Reshaping a nanobody against a Tol-Pal thioesterase

The only tryptophan in this Tol-Pal system-associated acyl-CoA thioesterase, from Gammaproteobacteria, sits on a helix beside the protein's first strand. That strand, with the tail leading into it, was the docking site for a 123-residue nanobody. All structures and outcomes here were computed from models of the interface, and none was measured.

The target sequence: MEQKIDTFELPIRVYYEDTDAGGIVYHSTYLNFMERARTEWLMAKGVNLNTHAATANEMFVVRKLEIEYLQPAYLCDDLVVRSSIIKRSRTRALFEQIIMRNDEVLTKGIVEIVALDVESRRPKALPKFF

The starting nanobody: QVQLVESGGGLVQAGGSLRLSCAASGRTFSSYVFAWFRQAPGKEREFVAAVLRSGSTVYADSVKGRFTISRDNAKNTVFLQMNSLKPEDTAVYYCAAPRGFVRLGDEDSFDYWGQGTQVTVSS

Folding the sequences together gives this model.
Amino acid sequence: MEQKIDTFELPIRVYYEDTDAGGIVYHSTYLNFMERARTEWLMAKGVNLNTHAATANEMFVVRKLEIEYLQPAYLCDDLVVRSSIIKRSRTRALFEQIIMRNDEVLTKGIVEIVALDVESRRPKALPKFF
Amino acid sequence: QVQLVESGGGLVQAGGSLRLSCAASGRTFSSYVFAWFRQAPGKEREFVAAVLRSGSTVYADSVKGRFTISRDNAKNTVFLQMNSLKPEDTAVYYCAAPRGFVRLGDEDSFDYWGQGTQVTVSS
């Protein structure tokens, strides 16, 4: 299956802390995996996570998330979060994020990110690197 | 320690075909992504194609429909089948793989590189 050239990927190992008592990953933990992938992407673009809010007066927040749970992930699984930006506007970016075990899709997410002005908490233009 | 070794380069006439191979050595290492990049004389290194462990692929627009990337996960080997070669495909072709996070198409996010293999397409 063909992917876009600006696709980004993060390998994830499932640990005890990610699972319930039965060794199955919590539904909310998949969101954390997706956030880790977006965080890595930001850092690769040169964003200093410790200072960005202060120096650029902007923060990135999830406005909307749509998620589909297809198959469970288990303790000790090796997963990949495959991500790409599928739509951009002045203030918003839409990320498609898919969690896979080898060739099996476990979870699909559409994540809408908005840039906010830190002081006013109103939407502002996304930086150009989006 | 991971080492990538390319092979299969050579001289070919325009319209011809070549098949490049990249063998990853390093005991149990198995990369979740392999990529090919190329660099023509006097030009920046550019992305050619990538293949994930799942078999999903990505191609640069300039090679879509002509090049096919594939991998043999059991042998930790990646291939680039290059058909309908053009003089502008002349370059040193490099195999690459990341250690962790990767942005496909971004050479700076790849950690392991081969020595390269020369492909020359004569008109």

Nanobody positions are numbered straight along the chain, without an antibody scheme. In the starting model, CDR3 ran alongside the target's T7 and E9, pairing backbone to backbone, and reached toward the tryptophan, W41. CDR2 lay against the target's tail, from M1 to I5.

The first round changed R to A at position 53 and G to Y at position 100. The variant was predicted to bind more weakly than the starting design. R53, in CDR2, had only grazed the target's N102, and G100, in CDR3, its E9 and P11. The variant had no reliable pose, so crowding by the tyrosine is only a guess. The starting design stayed.

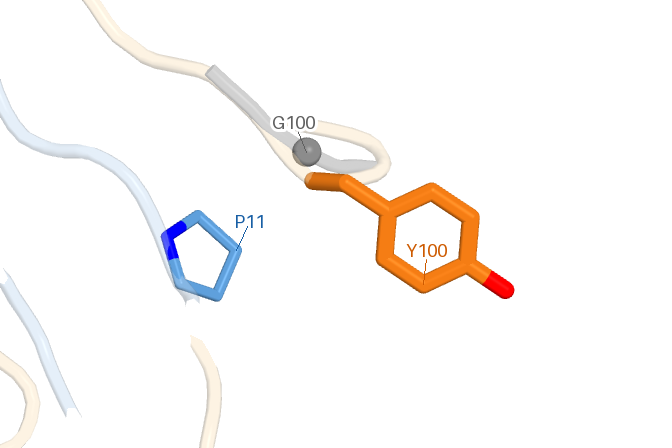
G to Y at position 100 near the target's P11, laid onto the earlier pose, with the old side chain gray, the new one orange and target residues blue. Here and below, any dashes link polar atoms that lie close in one sampled model; the discussion ignores those that don't recur across predictions.

Round two paired V to D at position 58 with F to G at position 101, a predicted regression. V58 had rested on the target's Q3, K4 and I5, and F101 on its F8, L10, E40, W41 and A44. One mutation put charge into a partly greasy contact and the other removed a ring. The complex could not be placed with confidence, and neither could be blamed alone.

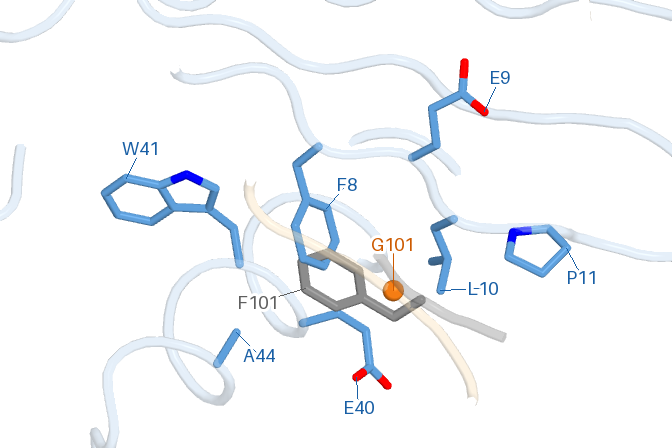
F to G at position 101, with the target's F8, L10, W41 and A44.

Round three, Y to F at position 59 with G to L at position 100, was unfavorable for predicted binding. Y59 had barely reached the target's E2, and G100 had made little contact. With no dependable pose, those faint contacts did not explain the loss.

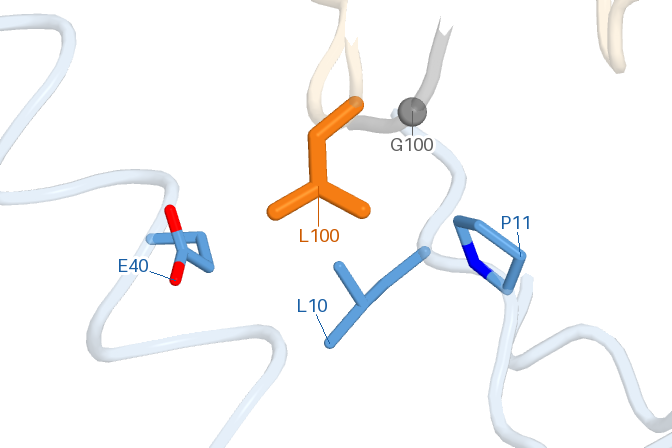
G to L at position 100, near the target's L10, P11 and E40.

In round four, V to I at position 58 made the nanobody stick less tightly in the prediction. Isoleucine adds just one carbon, yet the fit against the target's Q3, K4 and I5 gave way to an uncertain pose. Since this mutation came alone, it suggests that the spot is particular about shape.

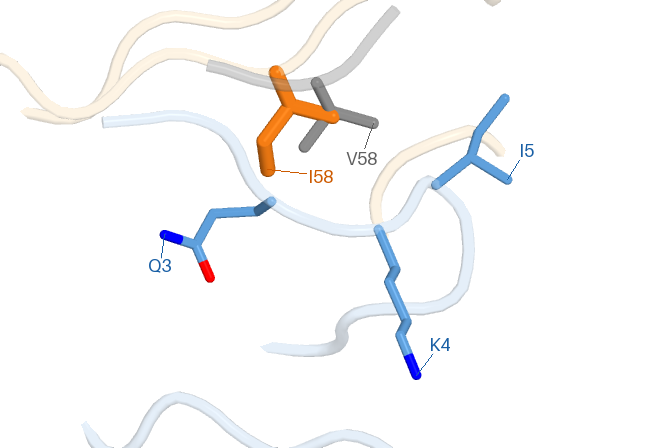
V to I at position 58, beside the target's Q3, K4 and I5.

Round five combined V to A at position 33 with F to W at position 101, and the variant was expected to bind more weakly. V33, in CDR1, had brushed the target's E9. The larger ring at 101 may not have fitted between the target's strand and helix, but the model was too unsure to tell.

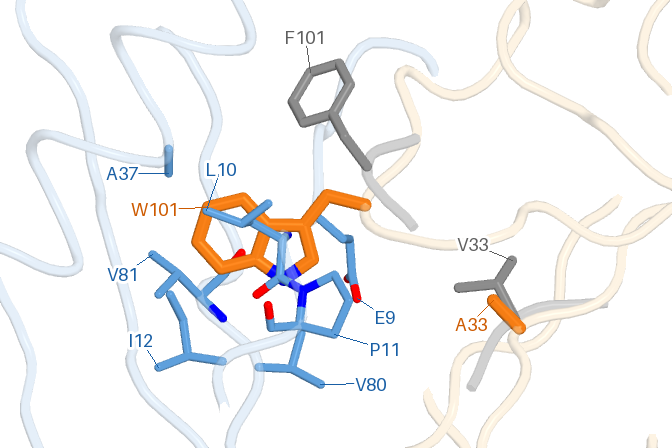
F to W at position 101 and V to A at position 33, laid onto the earlier pose near the target's E9, L10 and P11.

Round six brought R to E at position 53 and L to H at position 104, a computed step backward. L104 had packed on the target's T7 and hydrogen-bonded to its backbone. Histidine made that side chain more polar, while glutamate reversed the charge near the target's N102. No trustworthy pose emerged.

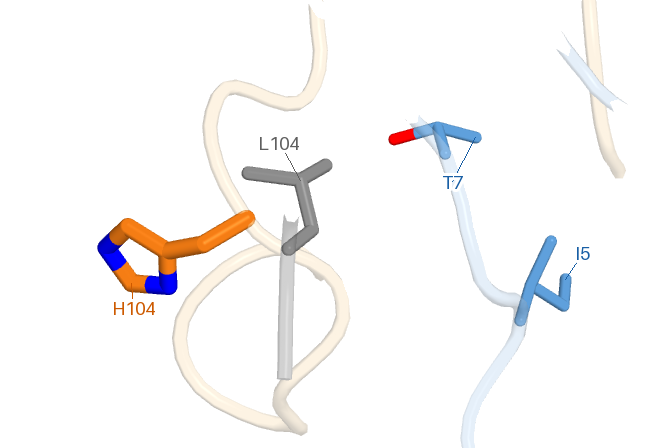
L to H at position 104, with the target's I5 and T7.

Round seven, S to A at position 56 with V to I at position 102, was unfavorable in the model. S56 had leaned on the target's Q3, and V102 had paired with the backbone of its E9. These modest changes left the docking unresolved, for no reason the contacts revealed. The starting design remained the best so far.

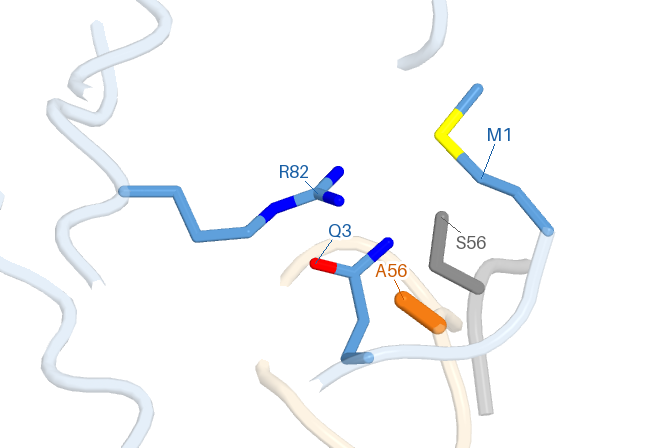
S to A at position 56, near the target's M1, Q3 and R82.

In round eight, R to L at position 103 and L to V at position 104 together made the nanobody stick more tightly, by prediction. R103 had packed on the target's F8 while holding a positive charge near its K45. Leucine kept the packing and presumably relieved the repulsion. Valine, a natural strand former, kept the backbone bond and packing at the target's T7 and also reached I5.

Elsewhere, CDR2 gained contacts with the target's V80, R82 and M100, while the nanobody's Y32 let go of E9 and V80. The credit could not be divided, and both mutations were carried forward.

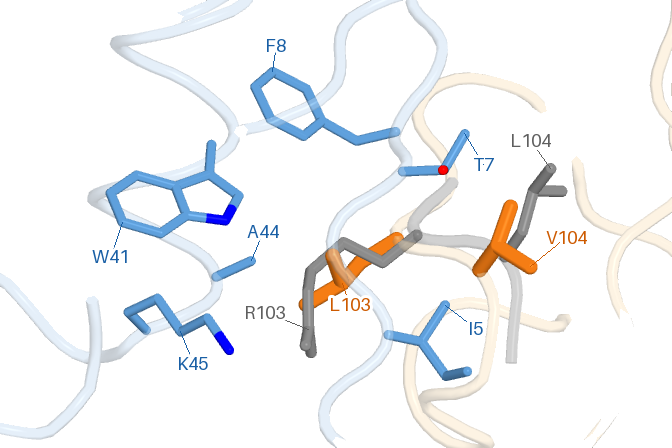
R to L at position 103 and L to V at position 104, with the target's I5, T7, F8 and K45.

Round nine tried R to K at position 53 and S to A at position 56. Against the new best design so far, predicted binding was far weaker. R53 had been packing on the target's V80, and S56 just touching its R82. Lysine preserved the charge, but the pair still yielded no convincing pose.

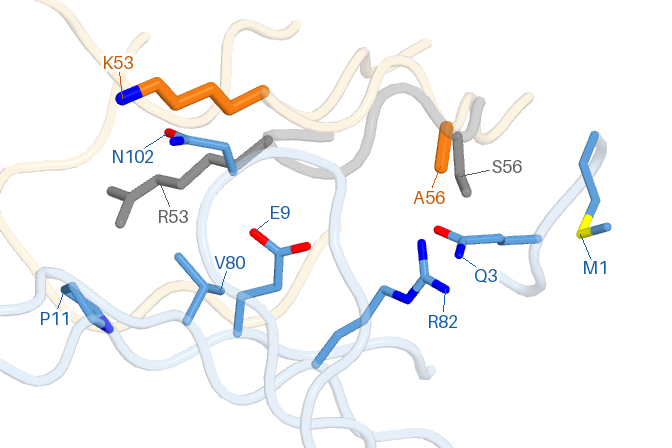
R to K at position 53 and S to A at position 56, near the target's Q3, V80 and R82.

Round ten, L to E at position 52 with L to W at position 103, was a large predicted regression. L52 had lain against the target's E9 and R82, and L103 against its F8. An acid beside E9 could be repelled, and tryptophan needs much more room, but without a settled pose both ideas remained speculative.

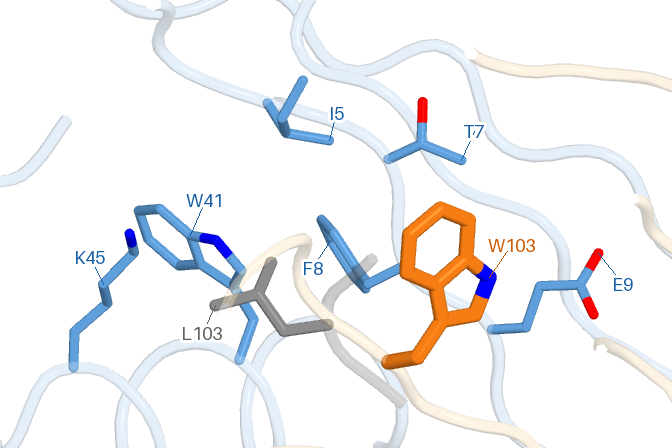
L to W at position 103, laid onto the earlier pose beside the target's F8, W41 and K45.

Round eleven changed R to I at position 53 and L to F at position 103, which was strongly unfavorable for modelled binding. Both new side chains were hydrophobic, like the target's V80 and F8 that the old ones had touched. The pose was nevertheless doubtful, so matching grease to grease was apparently not enough.

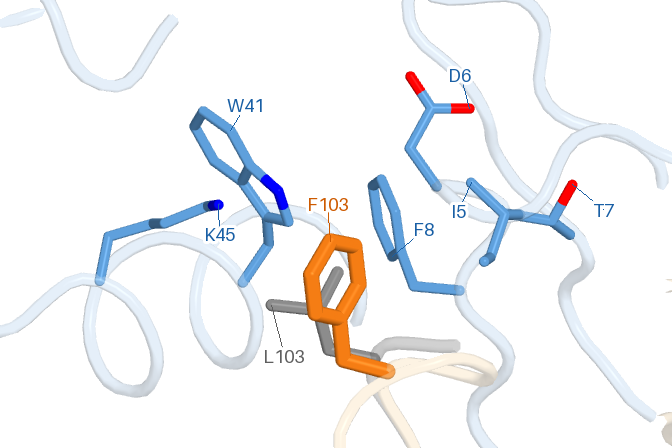
L to F at position 103, with the target's F8, W41 and K45.

In round twelve, R to K at position 53 and G to N at position 100 left the nanobody with a much looser predicted grip. The arginine on the target's V80 and the glycine by its E9 and P11 were both gone, and no credible pose remained to separate their effects.

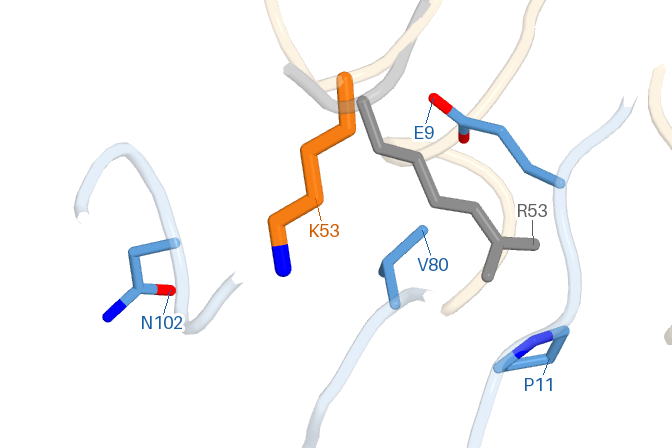
R to K at position 53, near the target's E9, V80 and N102.

Round thirteen joined G to L at position 100 with V to Q at position 104, and the variant was computed to bind far more weakly. Leucine added bulk near the target's P11, while glutamine replaced a compact hydrophobic contact with its I5 and T7. Either could have unsettled the pose, which was again uncertain. The round eight design stayed.

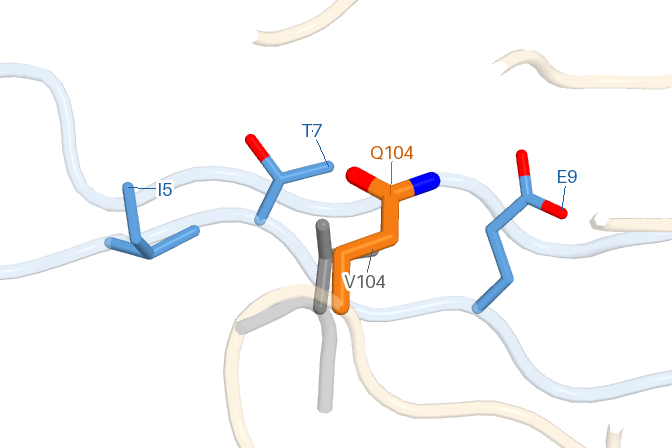
V to Q at position 104, laid onto the earlier pose by the target's I5, T7 and E9.

Round fourteen made a single mutation, F to G at position 101, and it was a large predicted improvement. The ring had packed on the target's F8, L10, E40 and W41, whereas glycine only skimmed the strand from F8 to P11. The nanobody's T57 regained backbone bonds to the target's M1 and Q3, and R53 settled on N102. Meanwhile L52 left the target's R82, and Y59 and D61 lost hydrogen bonds to Q3.

Lost packing does not explain a gain, but a smaller, more flexible residue may have let the loops seat better. Round two had included this same mutation, though with an aspartate at 58 and before the changes at 103 and 104. This time the glycine was kept.

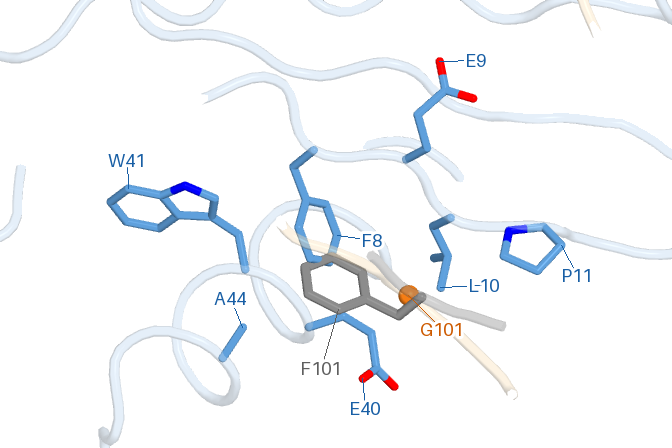
F to G at position 101, with the target's F8, L10, E40 and W41.

Round fifteen, S to D at position 54 with F to Y at position 110, was favorable for predicted binding. S54 had hydrogen-bonded to the target's R82. Aspartate made that a salt bridge and also packed on the target's M100 and D103. The nanobody's S56 lost its own bond to R82, but V33 and V102 gained packing on the target's E9, and L52 on its Q3. Position 110 made no steady contact either way, so the salt bridge is the likelier cause, though it was never isolated. Both mutations were carried forward.

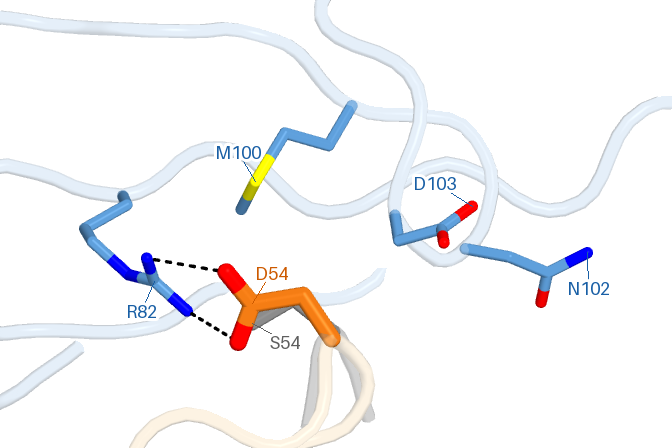
S to D at position 54, with the target's R82, M100 and D103.

In round sixteen, L to W at position 103, on its own, made the nanobody stick far less tightly in the model. Leucine had packed on the target's F8 and K45. Tryptophan touched those plus D6, W41 and A44, and the nanobody's R53 gained a hydrogen bond to the target's N102. The extra contacts do not account for the loss, although a bulky ring might strain the neighboring backbone pairing. Leucine stayed.

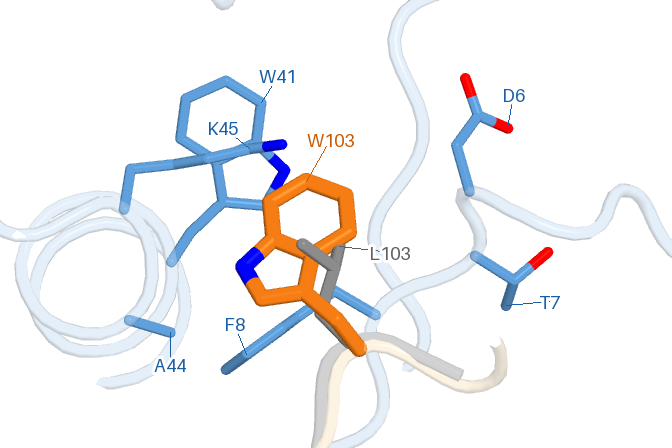
L to W at position 103, among the target's D6, F8, W41, A44 and K45.

The best design overall came from round fifteen, with a confidently modelled interface and far better predicted binding than the start. It carried D54, G101, L103, V104 and Y110.

Its sequence: QVQLVESGGGLVQAGGSLRLSCAASGRTFSSYVFAWFRQAPGKEREFVAAVLRDGSTVYADSVKGRFTISRDNAKNTVFLQMNSLKPEDTAVYYCAAPRGGVLVGDEDSYDYWGQGTQVTVSS

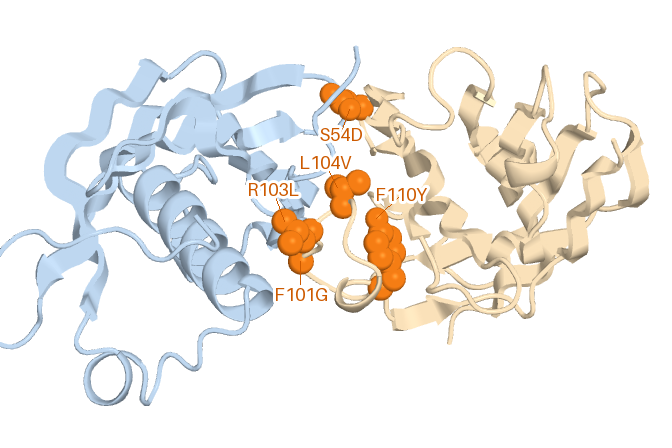
The whole final complex, with the target pale blue, the nanobody pale orange and the side chains that differ from the start as orange spheres.

The predictions favor a binder that follows this target's tail and first strand backbone to backbone. The nanobody's V102, V104 and G105 paired with the target's E9, T7 and I5, and its T57 with M1 and Q3. Around that spine, they favor compact side chains: valine at 58 and 104 by the target's I5 and T7, leucine at 103 against its F8 and K45, and glycine at 101. Y32 and F47 supplied aromatic packing on the target's P11 and I5. Charge appeared to suit places with an opposite partner, with D54 facing the target's R82 and K64 facing its E2.

The models argue against large rings at 101 or 103, isoleucine at 58, and probably positive charge near the target's K45. R53 and G100 are best left alone, although they were only ever changed alongside other positions. Reaching for the target's W41 is tempting, but the design with the best predicted binding did without it.